# Nanobody substitutions against a ClbS/DfsB family four-helix bundle protein

The target was a ClbS/DfsB family four-helix bundle protein from Chloroflexota.

Target sequence: MDVIIFAREWSQPEANVRISAMSSVEQLLAELDGAREQLLVVIEMLPDEALIQPGAIGDWSIADVLVNLTVWESELVTALMQIEKGKRPTRLLAALAEAEAYNQARYEENQERELDRIFDDLIKVRLELEEWLETLNDRDLTDGQRYKWLNGRPLAHLIRQVTIENERRYLPAITHFAQQWQATQDEMEQGDVIPLATISILNTGE

Starting nanobody, numbered sequentially along the chain: QVQLQESGGGLVQPGGSLRLSCAASGTYFSVNSMGWYRQAPGKERELVASITKYGITNYAESVEGRFTISRDNVKNTLYLQMNSLKPEDTAMYYCRDRTRRSWGQGTQVTVSS

Structure prediction before any mutation:
């Protein structure tokens, strides 16, 4: 599903022609990059205080989302290490089976983390993930019979679920929060003030 | 820590060209999304162009077709080639590491007769 496709198409016609020659690993890496770019676009003009403001998604701040992305990508790195050893990635599978509880536990464990460290960890885990992905071939990623514990689904599907789809899931709520933040700042500059707490109440978190 | 230093700004006639450079020091340049922004007097800072790790670019509509962003990951340098410059391109131009959210100090571009 979609990153900001219209922006890419408008700015890079030659890139569209070359995409058809990419390996499945190269395509997956480009998709990861595109999904991350969507997130960066939405948050880039927000000040750091907006990123740590609770209420972007339910009780969570945008920073809590970044931690969530980091911990799931870390679980995927661990899973890829186990797969390379010929083992079933039981830790990732258990986390997926109880994803809401997993998310809540990691949220609670990470409340003291500084924003700079959150970004540093996000970058580092993504680099490690990309290194592991580059060790896979097209059959590893696309053959639905390659791993018995996937029950006929290709590994690429699991990878997209844990990374791209997880990240995309948060994007509408973060976008809405960013728009409300900007509207509040514009009204404060014009002398009409809507407190950010009011904006948080208006966000449904979905 | 990322430190960013822009260069290449100056005074140019309408229709002219400039090439901006941004030298990055510190970690992560080659893996981070980078961008050029500009701020004209009395206006908010706006994105001009961005480029991801894998070379996906995005351009503001006002500069598309005239400006080209590129990166050299060996030299840790971000570039902006600006062609067919117009008076409305006059602004302070800033380099940004968009992933780390770090800004350079800016370089002035003035397009004037």
């Amino acid at each position: 599903m979609d990153v900001i496709i219209f922006a890419r198409e408008w700015s890079q016609p030659e890139a569209n022609v070359r995409i058809s020659a990419m390996s499945s690993v190269e395509q997956l890496l480009a998709e990861l990059d595109g999904a991350r770019e969507q997130l960066l676009v939405v948050i880039e003009m927000l000040p750091d205080e907006a990123l740590i403001q609770p209420g972007a998604i339910g009780d969570w701040s945008i920073a809590d989302v970044l931690v969530n992305l980091t911990v799931w990508e870390s679980e995927l790195v661990t899973a890829l290490m186990q797969i390379e050893k010929g083992k079933r990635p039981t830790r990732l599978l258990a986390a997926l089976a109880e994803a809401e509880a997993y998310n809540q536990a990691r949220y609670e464990e990470n409340q003291e983390r500084e924003l700079d460290r959150i970004f540093d960890d996000l970058i580092k885990v993504r680099l490690e993930l990309e290194e592991w992905l580059e060790t896979l071939n097209d059959r590893d990623l696309t053959d639905g019979q390659r791993y018995k514990w996937l029950n006929g689904r290709p590994l690429a599907h699991l990878i997209r679920q844990v990374t791209i789809e997880n990240e995309r899931r948060y994007l509408p709520a973060i976008t809405h929060f960013a728009q409300q933040w900007q509207a509040t700042q514009d009204e404060m500059e014009q002398g009409d003030v809507i407190p950010l707490a009011t904006i948080s109440i208006l966000n449904t978190g979905e | 820590q990322v430190q960013l230093q822009e260069s290449g700004g100056g005074l140019v006639q309408p229709g002219g060209s400039l090439r901006l450079s941004c030298a990055a020091s510190g970690t992560y340049f080659s893996v981070n999304s980078m961008g050029w922004y500009r701020q004209a007097p009395g206006k908010e800072r706006e994105l001009v162009a961005s480029i991801t790790k894998y070379g996906i670019t995005n351009y503001a509509e006002s500069v598309e077709g005239r400006f080209t962003i590129s990166r050299d990951n060996v030299k840790n340098t971000l570039y902006l080639q600006m062609n067919s410059l117009k008076p409305e391109d006059t602004a302070m131009y800033y380099c940004r590491d968009r992933t780390r959210r770090s800004w350079g100090q800016g370089t002035q571009v003035t397009v004037s007769s």

All structures and outcomes described here were computed, and none was measured in an experiment.

## CDR3 and the loops beside it

The first variant was T99F, in CDR3, where the threonine lay against the target's I123. It ranked lower than the starting design. The phenylalanine reached the target's R36, L40 and F119 as well as I123, but the binder's S33 and T52 lost their contacts with target E37, and its Y28 left I123. The ring may have made room for itself at its neighbours' expense.

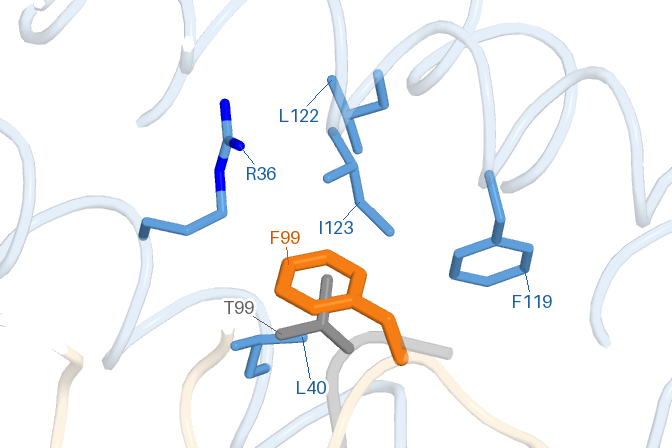
T99F beside target R36, L40, F119, L122 and I123, with the old side chain in gray, the new one in orange and target residues in blue. These views use one predicted model apiece and draw its polar contacts as dashes; the text goes by what most predictions agree on, which may be fewer bonds.

Y28L/I56K/T57A/R100T touched all three loops. Binder Y28 had rested on the target's I123 and L127, and R100 on I123; I56 only grazed target A30 and D33, and T57 had no consistent partner. The variant came out far behind in the prediction, with no reliable binding mode. Shrinking two side chains around I123 could have been costly, but the four effects could not be separated.

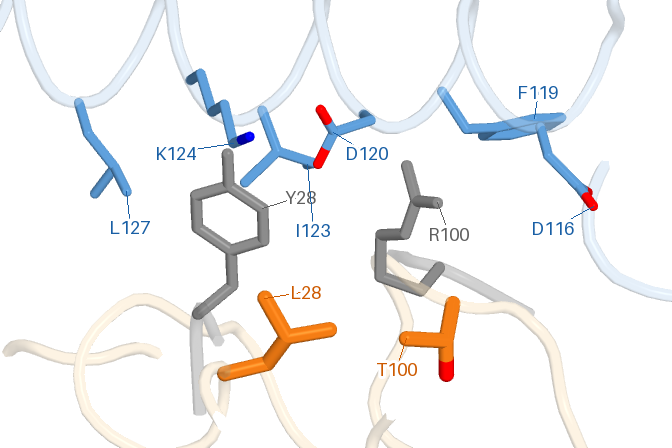
R100T and Y28L near target F119, D120, I123, K124 and L127.

R101Y replaced an arginine that formed a salt bridge with the target's D48, hydrogen-bonded to its backbone at I43 and L46, and lay against its L51 and F119. This was predicted to be strongly deleterious, and the nanobody could no longer be placed with confidence. Arginine probably suits this spot at the end of a helix because it offers several hydrogen-bond donors and a positive charge, a combination tyrosine lacks.

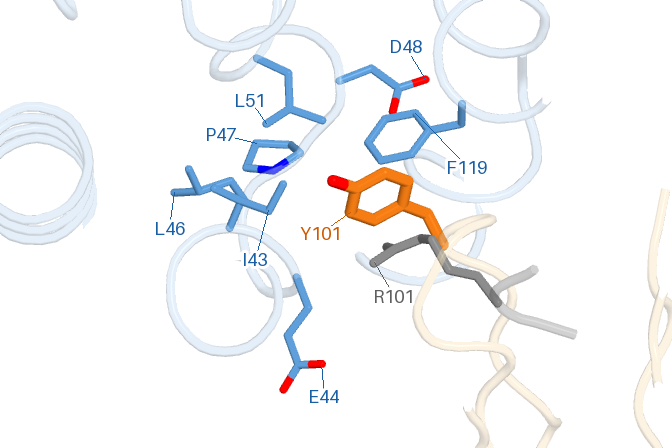
R101Y among target I43, E44, L46, D48, L51 and F119.

## CDR2 and its surroundings

In Y54W/R98A, the old tyrosine had covered the target's L29, D33 and E130, hydrogen-bonding to both acids, while the arginine had paired with its E37 and E44. The variant ranked much lower and gave no dependable complex. Losing two salt bridges seemed the likelier cause, although the tryptophan was not tested separately here.

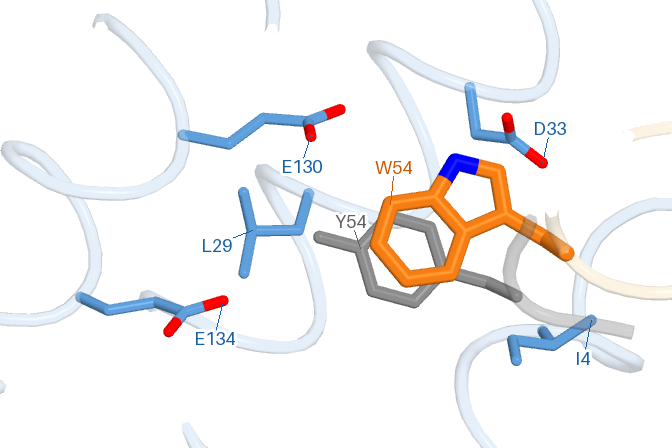
Y54W with target L29, D33, E130 and E134.

Y54A took the same ring away from target L29, D33 and E130, and was predicted to be neutral. The alanine merely brushed D33. For all its contacts, the tyrosine apparently contributed little in this design.

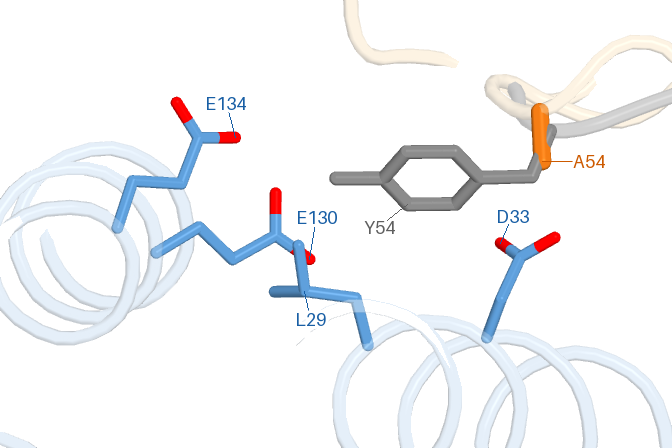
Y54A beside target L29, D33, E130 and E134.

Y28F/R100T altered two residues lying on the target's I123, the tyrosine also touching L127. The pair fell far behind the starting design, without a credible docked position. Both variants containing R100T had now done so, which cast suspicion on it, though both also changed binder position 28.

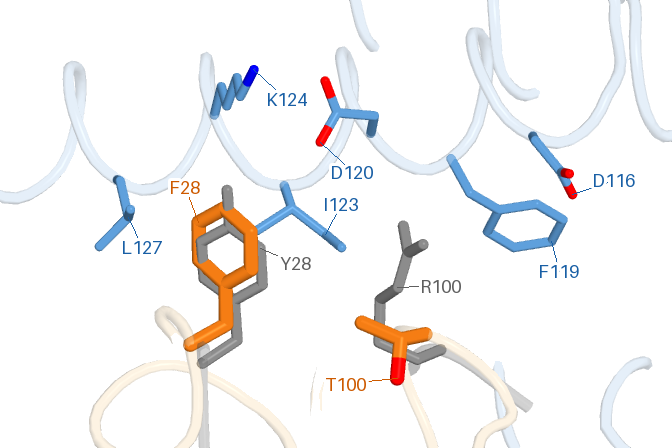
Y28F and R100T near target F119, D120, I123, K124 and L127.

With Y54N, an amide replaced the ring that sat on target L29, D33 and E130. The ranking hardly moved. The asparagine hydrogen-bonded to D33 while the binder's T52 lost its own bond to that residue, so one interaction may simply have stood in for another.

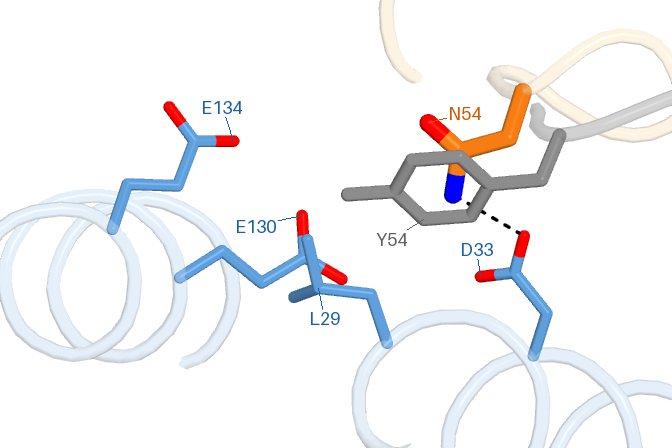
Y54N with target L29, D33, E130 and E134.

S50R lengthened a CDR2 serine that scarcely reached the target's E37. It ranked higher and became the running best. The arginine formed a salt bridge with E37, presumably gaining because it carried a positive charge right up to an acidic stretch of helix.

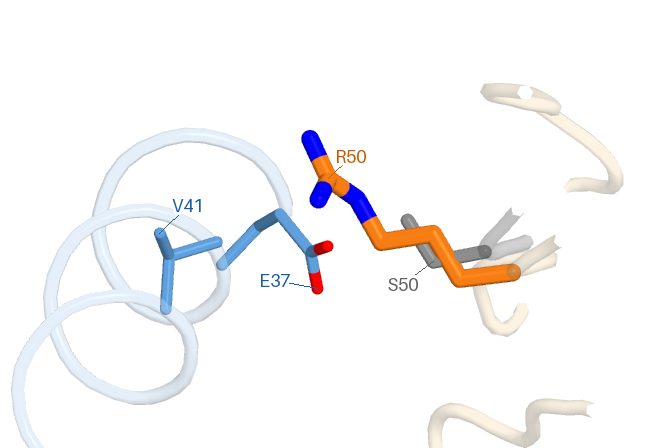
S50R beside target E37 and V41.

## The groove between the helices and its rim

Y28F/S33F/K53H/T99Y was built on that design. Binder Y28 had lain on the target's I123, K124 and L127, S33 had hydrogen-bonded to E37, K53 had paired with E130, and T99 had touched I123. The variant came out ahead, and all four substitutions were carried forward.

F28 kept the tyrosine's contacts, and H53 hydrogen-bonded to target E130. F33 spread over the target's D33, R36, E37 and L40, while Y99 hydrogen-bonded to R36 and nestled against it, L40, L122 and I123. Binder R50 switched from target E37 to E44. The two new rings plausibly filled the groove together, but no single substitution could be credited, particularly as a ring at position 99 alone had ranked lower.

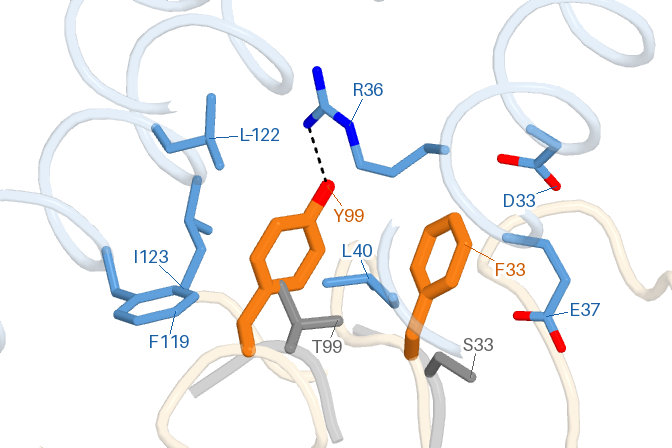
T99Y and S33F against target D33, R36, E37, L40, F119, L122 and I123.

F33S/H53R/R98H/Y99K removed both rings from around target R36 and L40, changed the histidine bonded to E130, and replaced the arginine bridging E37 and E44. The prediction put it far behind the running best and yielded no trustworthy arrangement. Lost packing, lost salt bridges and a lysine near target R36 could all have contributed.

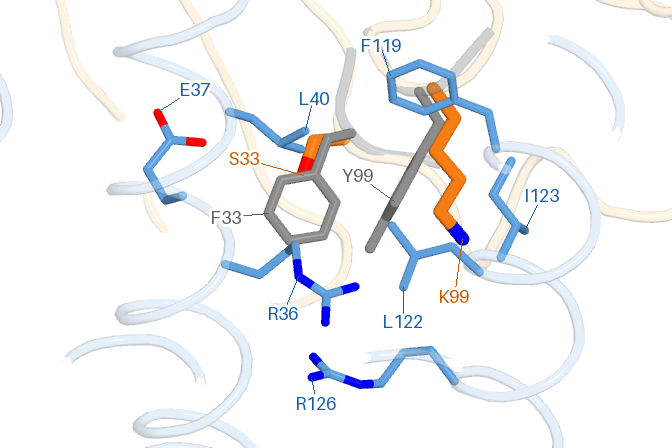
Y99K and F33S, laid onto the earlier design's pose, with target R36, E37, L40, F119, L122, I123 and R126.

F28S/H53M exchanged the ring on the target's I123, K124 and L127 and the histidine bonded to its E130. It ranked lower. The serine found no lasting partner, and the methionine leaned on L127 without replacing the hydrogen bond. Either the uncovered hydrophobic patch or the missing polar contact might account for the drop.

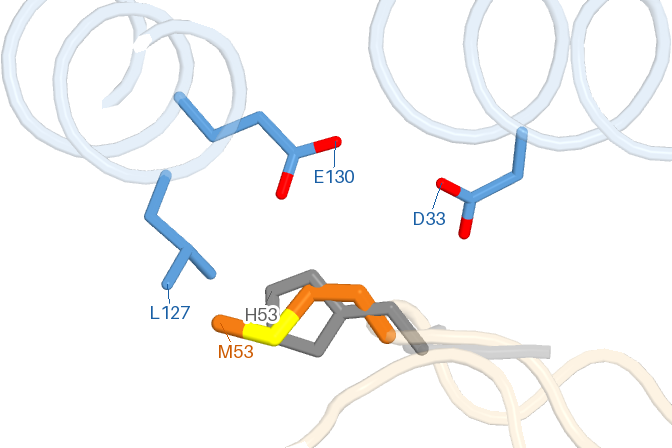
H53M near target D33, L127 and E130.

Y54S revisited the tyrosine, which now lay on target L29, D33 and E130, with hydrogen bonds to D33 and E134. This was predicted to be deleterious. The serine held only D33, and binder F28 slipped off target I123. Since alanine and asparagine had been tolerated earlier, the ring may have mattered more in this background; the contacts did not settle it.

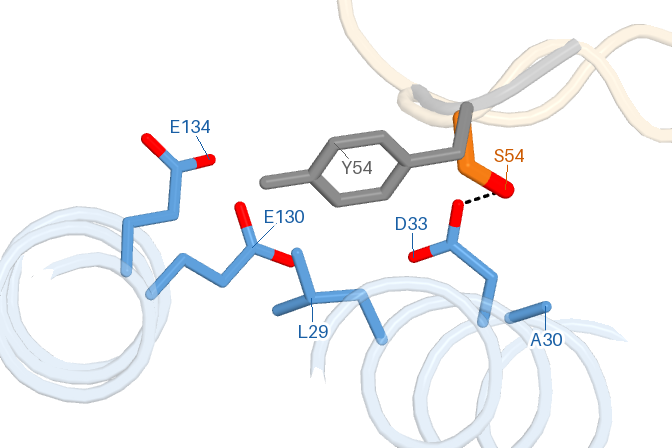
Y54S with target L29, A30, D33, E130 and E134.

N32W enlarged a CDR1 residue that made only glancing contact with the target's I123. It ranked about level with the running best, which was retained. The tryptophan made no persistent contact, and binder F28 lost its packing on target I123 and L127, evidently at little cost.

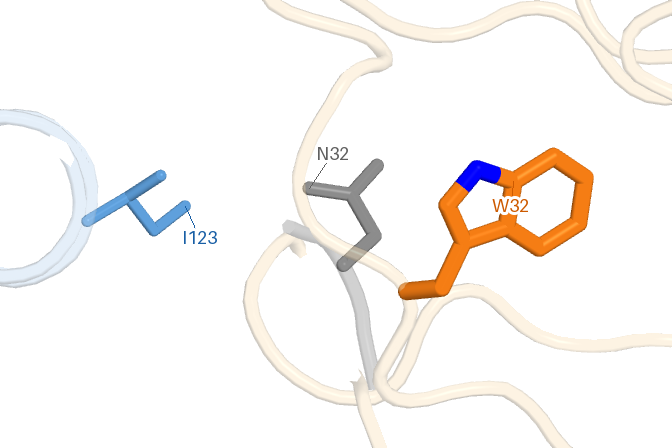
N32W beside target I123.

F33S/R50S/H53K/Y99I again took both rings from around target R36 and L40, along with the arginine on V41 and E44 and the histidine on E130. It ranked much lower. The nanobody shifted, both serines hydrogen-bonded to target E37, K53 paired with E130, and I99 touched just L40 and I123. These smaller contacts apparently could not replace the broad packing and the E44 salt bridge.

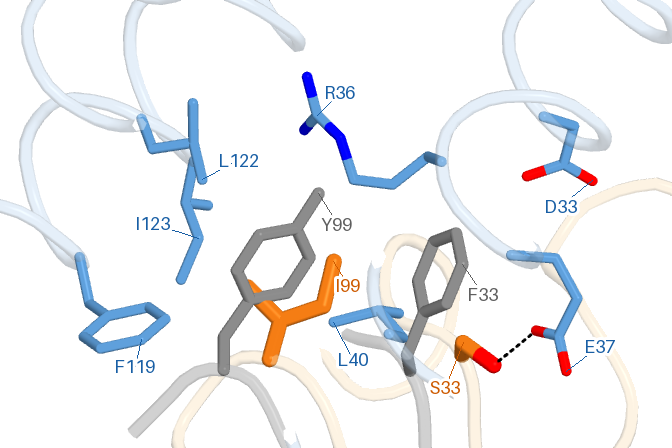
Y99I and F33S with target D33, R36, E37, L40, F119, L122 and I123.

## The edge around target L127, E130 and D33

V31G removed a CDR1 side chain that rested on the target's L127. It was predicted to be beneficial and joined the running best. The glycine hardly touched the target, but binder R50 regained its salt bridge with E37, H53 settled against E130, and I56 reached A30. A few packing contacts were lost, including binder F28 on L127. Less bulk or a more flexible backbone may have let CDR2 seat better.

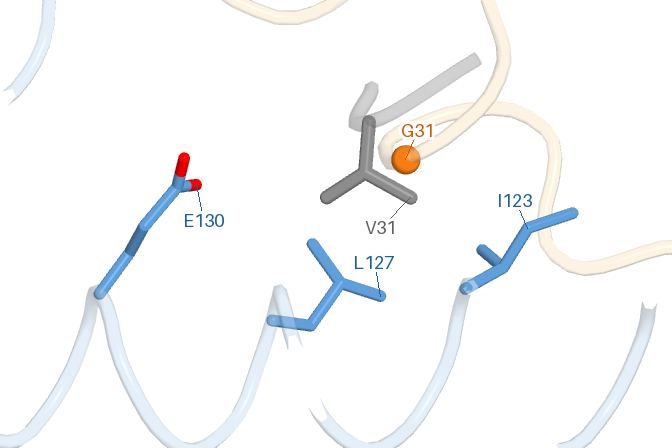
V31G near target I123, L127 and E130.

Y54W was then tried alone, replacing a tyrosine that now lay on target L29, A30 and D33. It came out neither ahead nor behind, so the tyrosine stayed. The tryptophan covered L29, D33 and E134 and kept the backbone hydrogen bond to D33. This tolerance suggested that R98A had driven the earlier Y54W/R98A result, although the backgrounds differed.

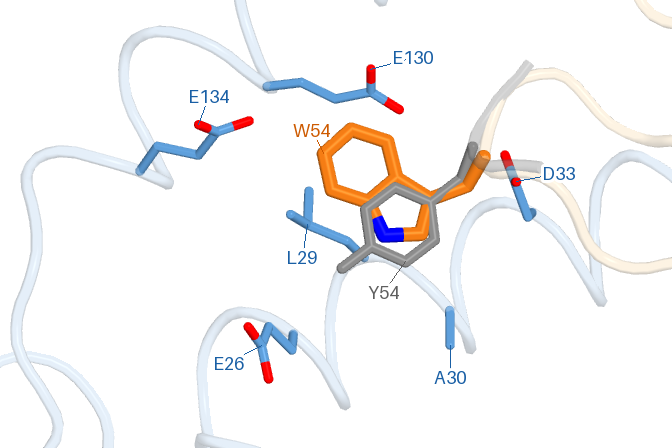
Y54W among target E26, L29, A30, D33, E130 and E134.

H53R/I56R changed the histidine that lay against and hydrogen-bonded to target E130, and the isoleucine on target A30. The variant ranked higher and became the running best. R53 formed a salt bridge with E130 and stretched along L127, while R56 paired with D33 and hydrogen-bonded to the backbone of A30. Elsewhere, binder R50 and R96 lost salt bridges to target E37 and E44, respectively. Matching two more acids with long cations probably outweighed those losses, though neither arginine was tested alone.

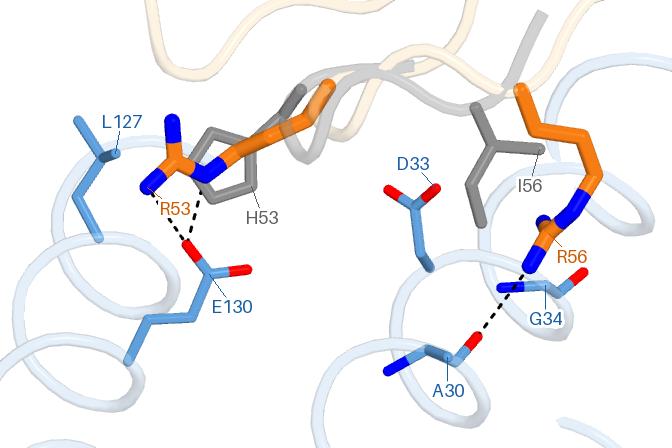
H53R and I56R with target A30, D33, G34, L127 and E130.

## The whole interface

That variant was the overall best. It carried Y28F/V31G/S33F/S50R/K53R/I56R/T99Y, ranked far higher than the starting design, and had a confidently predicted interface.

Final sequence: QVQLQESGGGLVQPGGSLRLSCAASGTFFSGNFMGWYRQAPGKERELVARITRYGRTNYAESVEGRFTISRDNVKNTLYLQMNSLKPEDTAMYYCRDRYRRSWGQGTQVTVSS

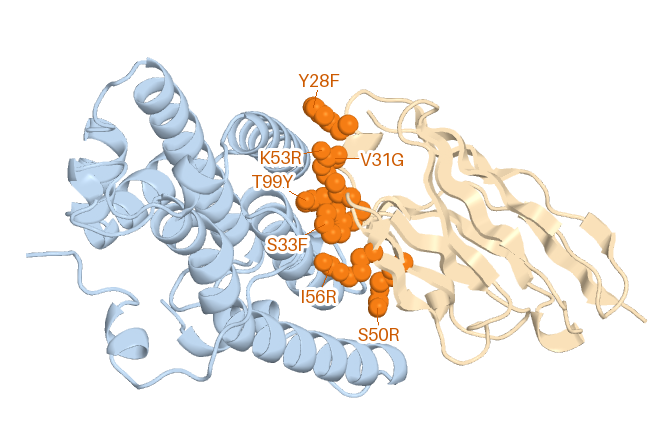
The final complex, with the target in pale blue, the binder in pale orange and the side chains that differ from the start as orange spheres.

The predictions favored a binder with an aromatic centre and an arginine-rich border. In the centre, binder F33 and Y99 shared the target's R36 and L40, with Y99 extending to F119, L122 and I123, and F28 covered I123 and K124. Around them, binder arginines met the target's acids: R56 with D33, R98 with E37, R50 with E44, R101 with D48, R100 with D120 and R53 with E130.

Single substitutions gave the clearest support for arginine at binder positions 50 and 101 and glycine at 31; the rings at 33 and 99 and the arginines at 53 and 56 were supported only in combination. Position 54 was fairly permissive, although serine ranked lower, and extra bulk at 32 brought nothing. The predictions argued against replacing R101 with tyrosine, adding phenylalanine at 99 on its own or stripping out both central rings, and, less directly, against giving up R98, R100 or the ring at 28.